# A minibinder against a Dyadobacter response regulator

A lone phenylalanine sits among the mostly polar side chains of the site we are looking at. It belongs to our target, a response regulator transcription factor from Dyadobacter, or possibly one domain of it.

Here is the target: MLDNYKTSKKRDLLTPRQNEIARYLIQGLCTSFIAEKTGLHISTISTFKSAIFQKLGIDNVLKLKQILEADEN

And here is the starting binder, 92 residues long: SKAEEKKKLLRLLAKIEKAIKDEDLKKKAQKAFDKFKKIAKDPDSTAQEVVVAAADVLSALEEAEDDIKPEIEAFSAAAHDFMKEFGSDDDQ

Predicted starting complex, target first:
Amino acid sequence: MLDNYKTSKKRDLLTPRQNEIARYLIQGLCTSFIAEKTGLHISTISTFKSAIFQKLGIDNVLKLKQILEADEN
Amino acid sequence: SKAEEKKKLLRLLAKIEKAIKDEDLKKKAQKAFDKFKKIAKDPDSTAQEVVVAAADVLSALEEAEDDIKPEIEAFSAAAHDFMKEFGSDDDQ
Repeated sequence: MLDNYKTSKKRDLLTPRQNEIARYLIQGLCTSFIAEKTGLHISTISTFKSAIFQKLGIDNVLKLKQILEADEN
Repeated sequence: SKAEEKKKLLRLLAKIEKAIKDEDLKKKAQKAFDKFKKIAKDPDSTAQEVVVAAADVLSALEEAEDDIKPEIEAFSAAAHDFMKEFGSDDDQ
């Protein structure tokens, strides 16, 4: 039953760096600020955002937040 | 074209591979390199599949030294442009 209503393994599809970027995204930080915080080029942040969404099968930050908050017990 | 841009990404990855001096980093990242090459060489691969594989290459290279960062950033920028041109048709 529990496995049917949520899939807690979705964050395991993300690399550690992609998980870090995902957590910044759900805080509402823009890509330029995330680039500044991480020392990564802004194009790398944009590429990571696209990959995160594709890996999780989502299309917006609200769905990303739901997935990450469900995993953070 | 999509095929031409995939070839550009493959050339940029080859520059990264040639520039890596750290054999441990190269071995650690090799799985991501091989996966990207397989996907980018596939004429039927989607822009989404290519970008996901490119992001995994970038993640595998997070420990790279400063001397190869320009090659990594060129690959990253090209992957971003590729997604904007061929993947973002769905994002409009």

Every structure and binding effect here is inferred by computation, and none is observed in an experiment.

The binder lays its third helix across that phenylalanine, the target's F48, while its fourth helix runs along the target's S43, T44, S46 and S50. All changes are in the binder. Each mutant is built on, and compared with, the best design so far, which we call the baseline.

## The two contact helices and the loop between them

We begin on helix 4, with S76D and A79L. The binder's S76 hydrogen-bonds to the target's S43 and T44, and A79 grazes its T47. The pair is predicted to be severely damaging. No reliable bound arrangement emerges. Crowding or a buried charge could be responsible, but we cannot separate the changes.

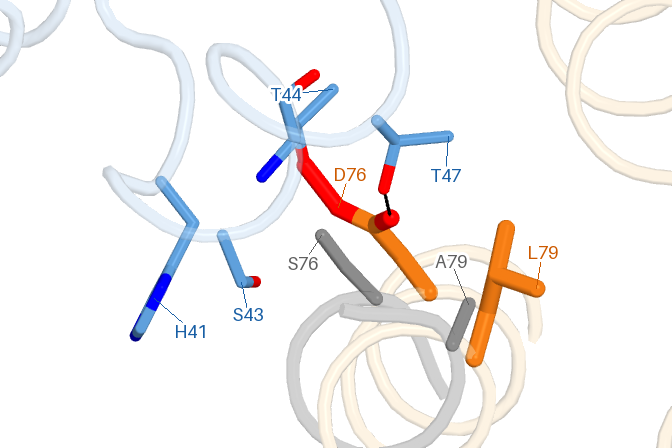
S76D and A79L near the target's H41, S43, T44 and T47, with old side chains in gray, new ones in orange and target residues in blue. Dashes in these pictures mark polar contacts in a single prediction; the discussion ignores those that don't recur across predictions.

Next come L58F, E73S and A77I. L58 rests against the target's T47 and F48, E73 brushes its H41 and S43, and A77 just reaches S43. Predicted binding is greatly reduced. Again the model cannot place the binder with confidence, so there are no contacts to tell us which change matters.

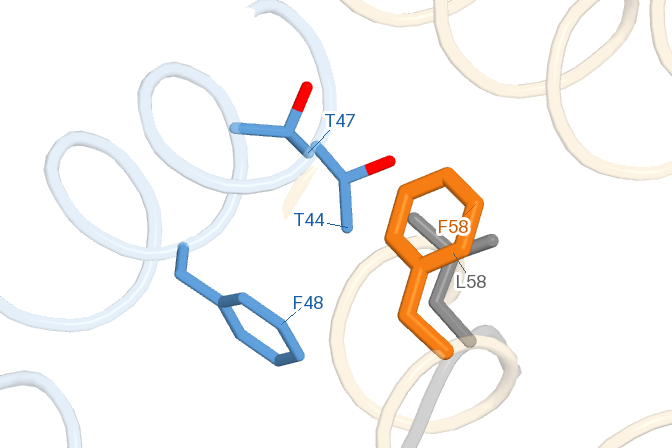
L58F beside the target's T44, T47 and F48.

Now we shorten two acidic side chains, with E62D and E73D. E62, in the loop, only skims the target's R17, as E73 does its H41 and S43. Predicted binding is improved, and this mutant becomes the baseline. D62 lies against R17 and forms a salt bridge with it, while D73 settles against H41. Shorter side chains may hold their charges in place better, though the credit belongs to the pair.

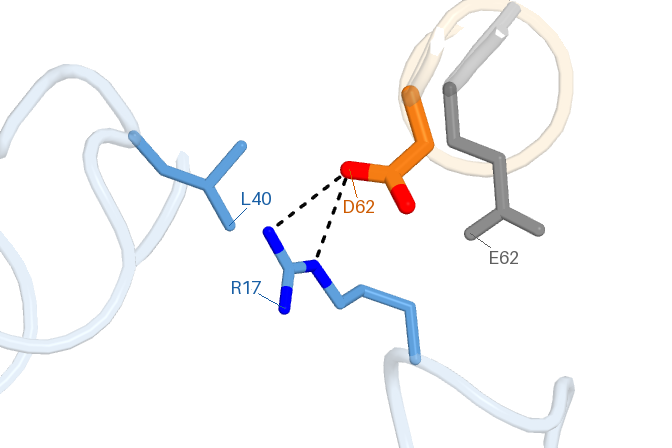
E62D with the target's R17 and L40.

Farther along helix 4, M83Y replaces a methionine that leans on the target's S50. The change is predicted to be advantageous, and we carry it forward. Tyrosine keeps that contact and adds a hydrogen bond to the target's Q54. A ring with a polar tip plausibly suits this polar surface.

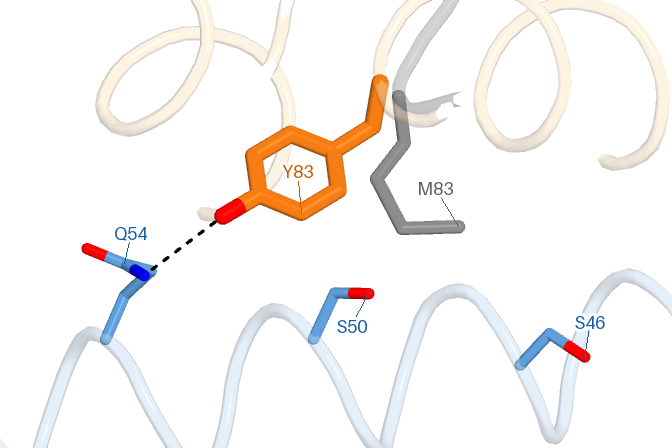
M83Y with the target's S46, S50 and Q54.

On helix 3, V51H alters a valine in light contact with the target's T47, S50 and A51. Predicted binding is sharply reduced. The complex has no dependable pose, perhaps because a bulky polar ring cannot fit where the helices meet.

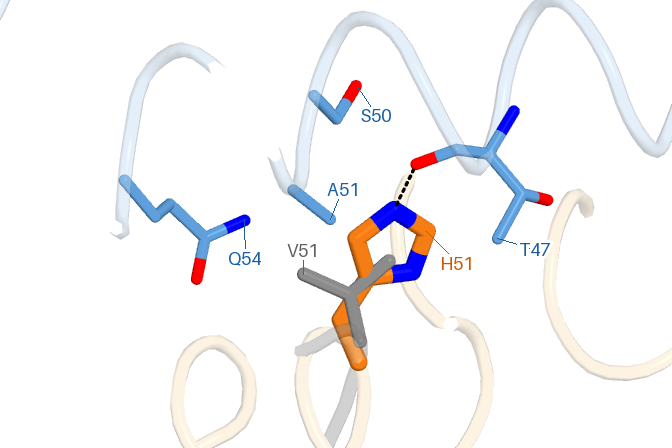
V51H facing the target's T47, S50, A51 and Q54.

## The polar contacts around the target's Q18 and T44

The binder's S59 hydrogen-bonds to the target's T15 and Q18, and we try S59E. This is predicted to be highly damaging. Glutamate keeps the bond to T15 and reaches the target's F48 and the backbone of R17, while the binder's S76 gains a backbone bond to T47. But Q18 loses its bonds to both position 59 and the binder's D56. The extra contacts apparently do not make up for that.

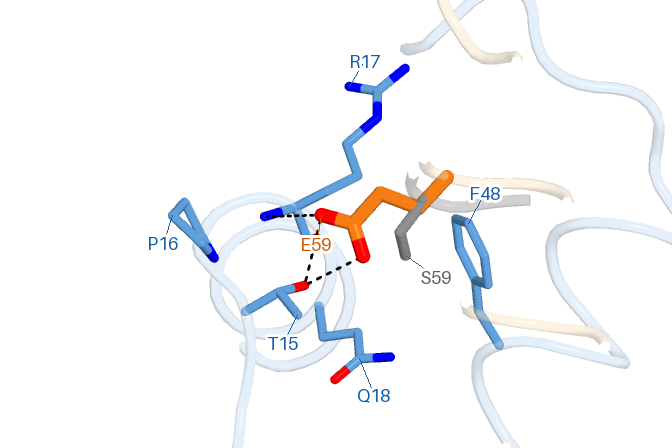
S59E among the target's T15, P16, R17, Q18 and F48.

S59D puts a shorter acid in place of the same serine. Predicted binding is reduced, though less steeply. Aspartate bonds to the target's T15 and touches F48, but it too lets go of Q18. Serine's hydroxyl can both donate and accept hydrogen bonds, whereas a carboxylate only accepts, which may explain why neither acid substitutes for it.

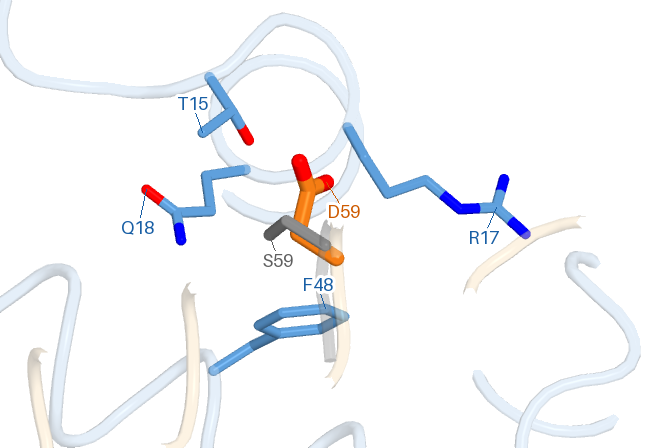
S59D with the target's T15, R17, Q18 and F48.

With S76N we return to the serine bonded to the target's S43 and T44. Here the model predicts a large reduction in binding. Asparagine bonds to S43 and T47 instead, while the binder's L58 loses contact with T44 and its A77 loses a backbone bond to S43. The larger side chain probably disturbs a close fit.

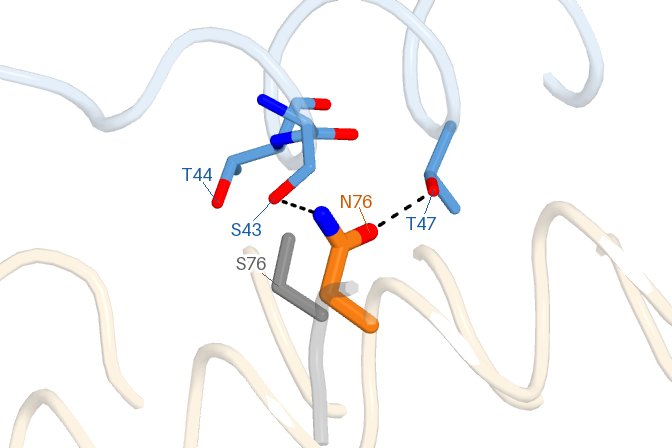
S76N against the target's S43, T44 and T47.

## The flanks, at the target's H41 and Q54

D73N removes the charge from the aspartate lying against the target's H41. It is predicted to be tolerated, with binding essentially unchanged, and the baseline keeps D73. Asparagine makes the same contact, suggesting that a negative charge is not essential here.

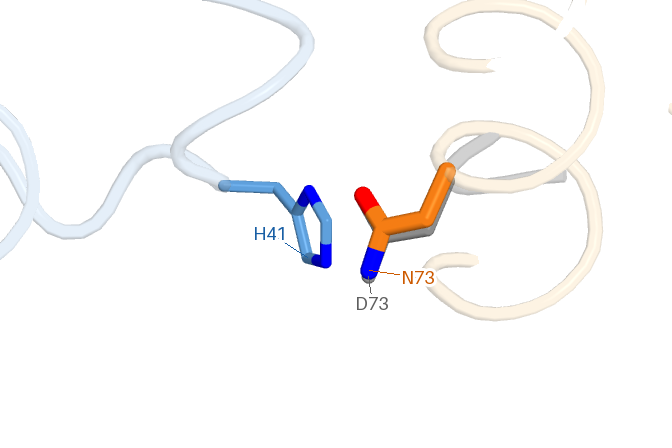
D73N beside the target's H41.

Then we combine V52A and A77S. V52 nestles among the target's A51, Q54 and K55, and the backbone of A77 bonds to its S43. Together they are predicted to be very damaging. S77 adds a side-chain bond to S43, but A52 hardly reaches the valine's partners, and the binder's Y83 loses its bond to Q54. Lost packing is a likely cause, though neither change is tested alone.

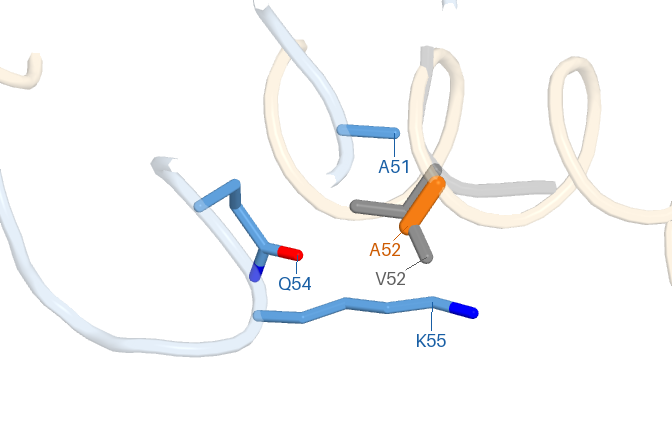
V52A with the target's A51, Q54 and K55.

What about D73K, which reverses the charge next to the target's H41? Predicted binding is reduced. Lysine still lies against the histidine, so the contacts do not explain the drop. Its length or positive charge may suit the spot less well than a short acid or amide.

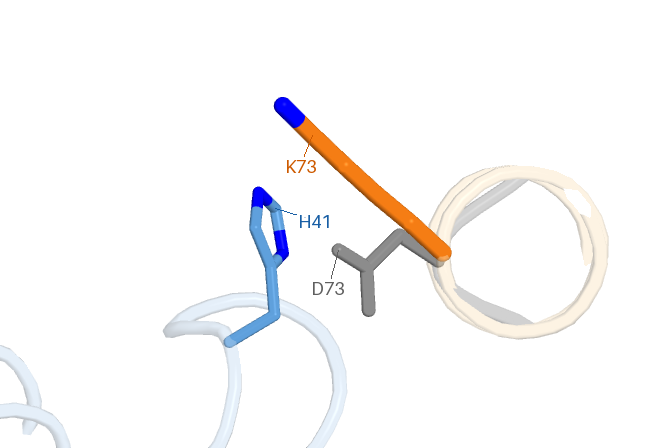
D73K beside the target's H41.

## Across the face of helices 3 and 4

Our next mutant carries S59E, D73S and A77K. The old residues engage the target's T15 and Q18, its H41, and its S43, respectively. Predicted binding is heavily reduced. S73 still meets H41, but K77 gives up the backbone bond to S43, and Q18 again loses both S59 and D56 as bonding partners. Given its effect alone, S59E could account for the result.

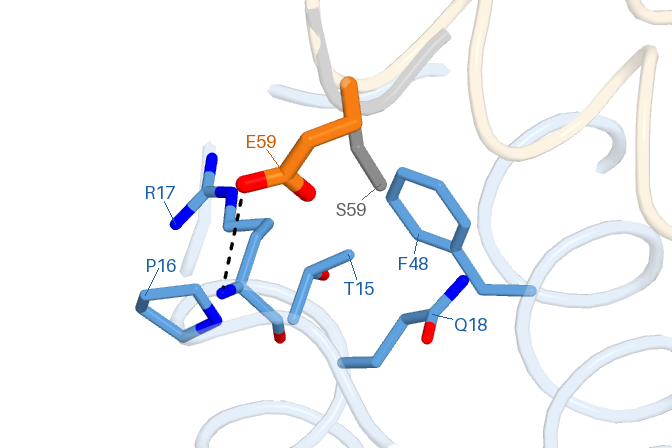
S59E with the target's T15, P16, R17, Q18 and F48.

Now take A55G, S76G and A77S. The binder's A55 sits against the target's F48, S76 bonds to its S43 and T44, and A77 to S43. This set is predicted to be damaging. The binder's backbone at 76 and 80 gains bonds to T47, but G55 and S77 make only faint contact, and D56 and S59 both release Q18. Glycines may leave gaps and loosen the helices, although no single change can be blamed.

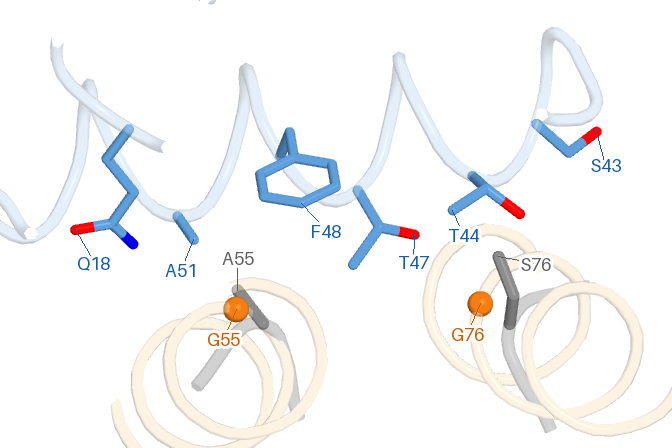
S76G and A55G with the target's Q18, S43, T44, T47, F48 and A51.

D56E adds one methylene to an aspartate that bonds to the target's Q18 and forms a salt bridge with its K55. Predicted binding is drastically reduced. No trustworthy pose remains. Since the charge is the same, the position probably depends on aspartate's exact reach.

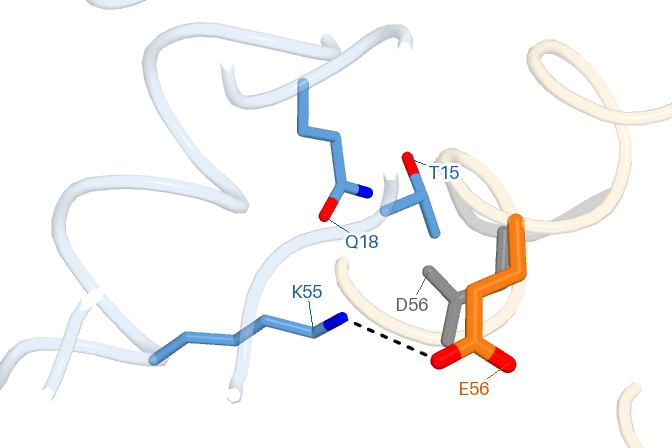
D56E near the target's T15, Q18 and K55.

We move to Q48E, A55P and A79R. The binder's Q48 lies on the target's Q54, A55 on its F48, and A79 just touches its T47. The combination is predicted to be severely damaging. The model finds no convincing way to dock it. Proline within a helix is a natural suspect, but either new charge could contribute.

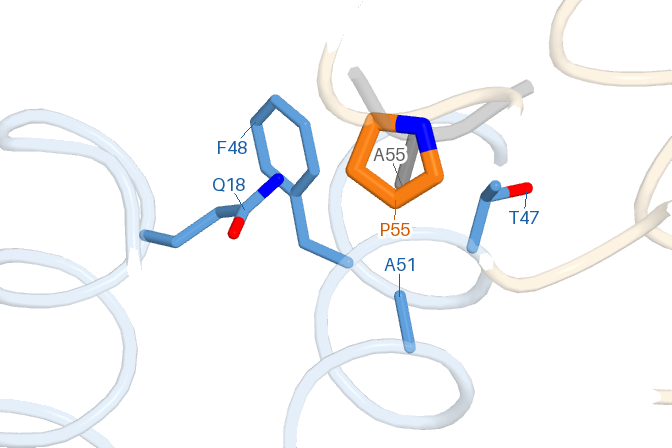
A55P, laid onto the earlier design's pose, with the target's Q18, T47, F48 and A51.

Y83R replaces the tyrosine that covers the target's S50 and bonds to its Q54. Predicted binding is much reduced. Arginine abandons both and bonds to the target's S46, while the binder's H80 shifts from S46 to S43 and L58 comes away from T47. Methionine and tyrosine both cover S50, so that packing seems to matter.

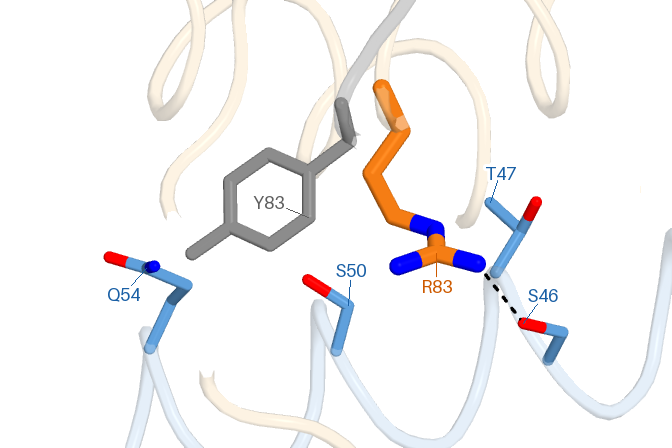
Y83R with the target's S46, T47, S50 and Q54.

Consider Q48R, S59D and S76A together. Q48 touches the target's Q54, S59 bonds to its T15 and Q18, and S76 to its S43 and T44. The mutant is predicted to be damaging. R48 gains a hydrogen bond to Q54, and A76 fits against S43 and T44 with a backbone bond to T47. However, positions 56 and 59 both lose Q18. S59D alone also reduces predicted binding, so this says little about the other two changes.

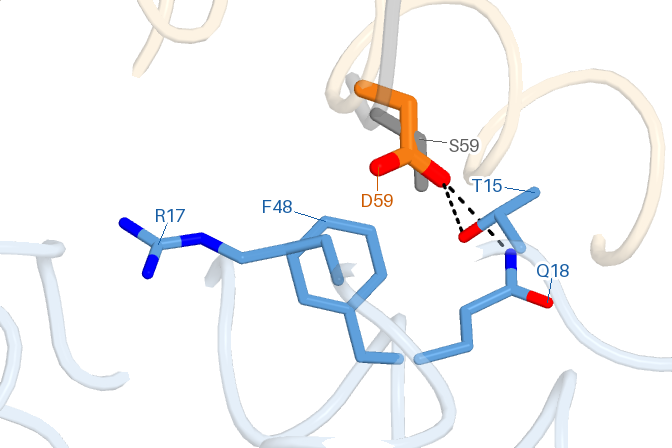
S59D among the target's T15, R17, Q18 and F48.

Another combination is K7R, E71L and S76A. K7, on helix 1, and E71, on helix 4, have no lasting contact with the target, while S76 bonds to its S43 and T44. Predicted binding is improved, and we have a new baseline. A76 trades the serine's hydrogen bonds for snug contact with the same residues and a backbone bond to T47, although A77 loses its bond to S43. R7 and L71 stay clear of the target. Alanine may let the helix sit closer, but the other two changes could help through the binder's own fold.

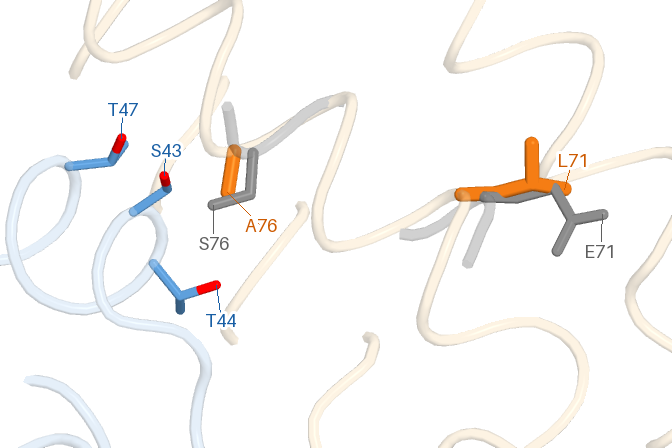
The S76A and E71L mutant, with the target's S43, T44 and T47.

## The whole interface

That mutant is the best overall. It carries K7R, E62D, E71L, E73D, S76A and M83Y, its modelled interface is confident, and its predicted binding is greatly improved over the start.

Its sequence is: SKAEEKRKLLRLLAKIEKAIKDEDLKKKAQKAFDKFKKIAKDPDSTAQEVVVAAADVLSALDEAEDDIKPLIDAFAAAAHDFYKEFGSDDDQ

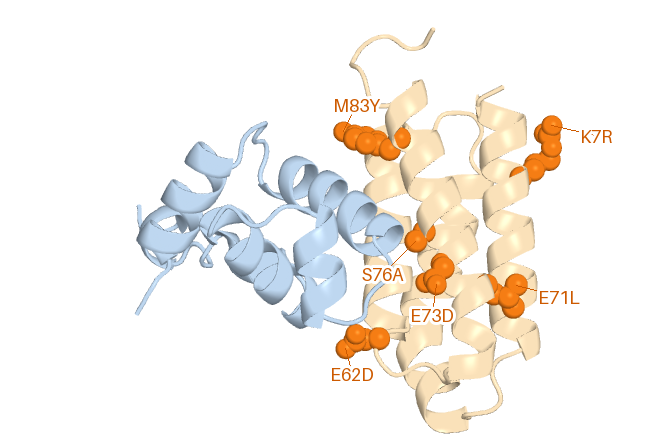
The final complex, with the target in pale blue, the binder in pale orange and side chains that differ from the start as orange spheres.

So what does this target want? On helix 3, the predictions favor compact nonpolar side chains: V52 against the target's A51, Q54 and K55, and A55 and L58 around its F48. Beside them they favor short polar ones, with D56 linking the target's Q18 and K55, and S59 linking its T15 and Q18. In the loop, D62 pairs with the target's R17.

On helix 4, they favor aspartate or asparagine at 73 by the target's H41, and a small residue, alanine or serine, at 76 against its S43 and T44. H80 lies on the target's S46, and tyrosine at 83 covers its S50, though the tyrosine's bond to Q54 is not among the final design's contacts.

The predictions argue against histidine at 51, a longer acid at 56, either acid at 59, lysine at 73, asparagine at 76 and arginine at 83. Above all, they favor preserving the close fit and the hydrogen bonds to the target's Q18 over reaching for extra contacts.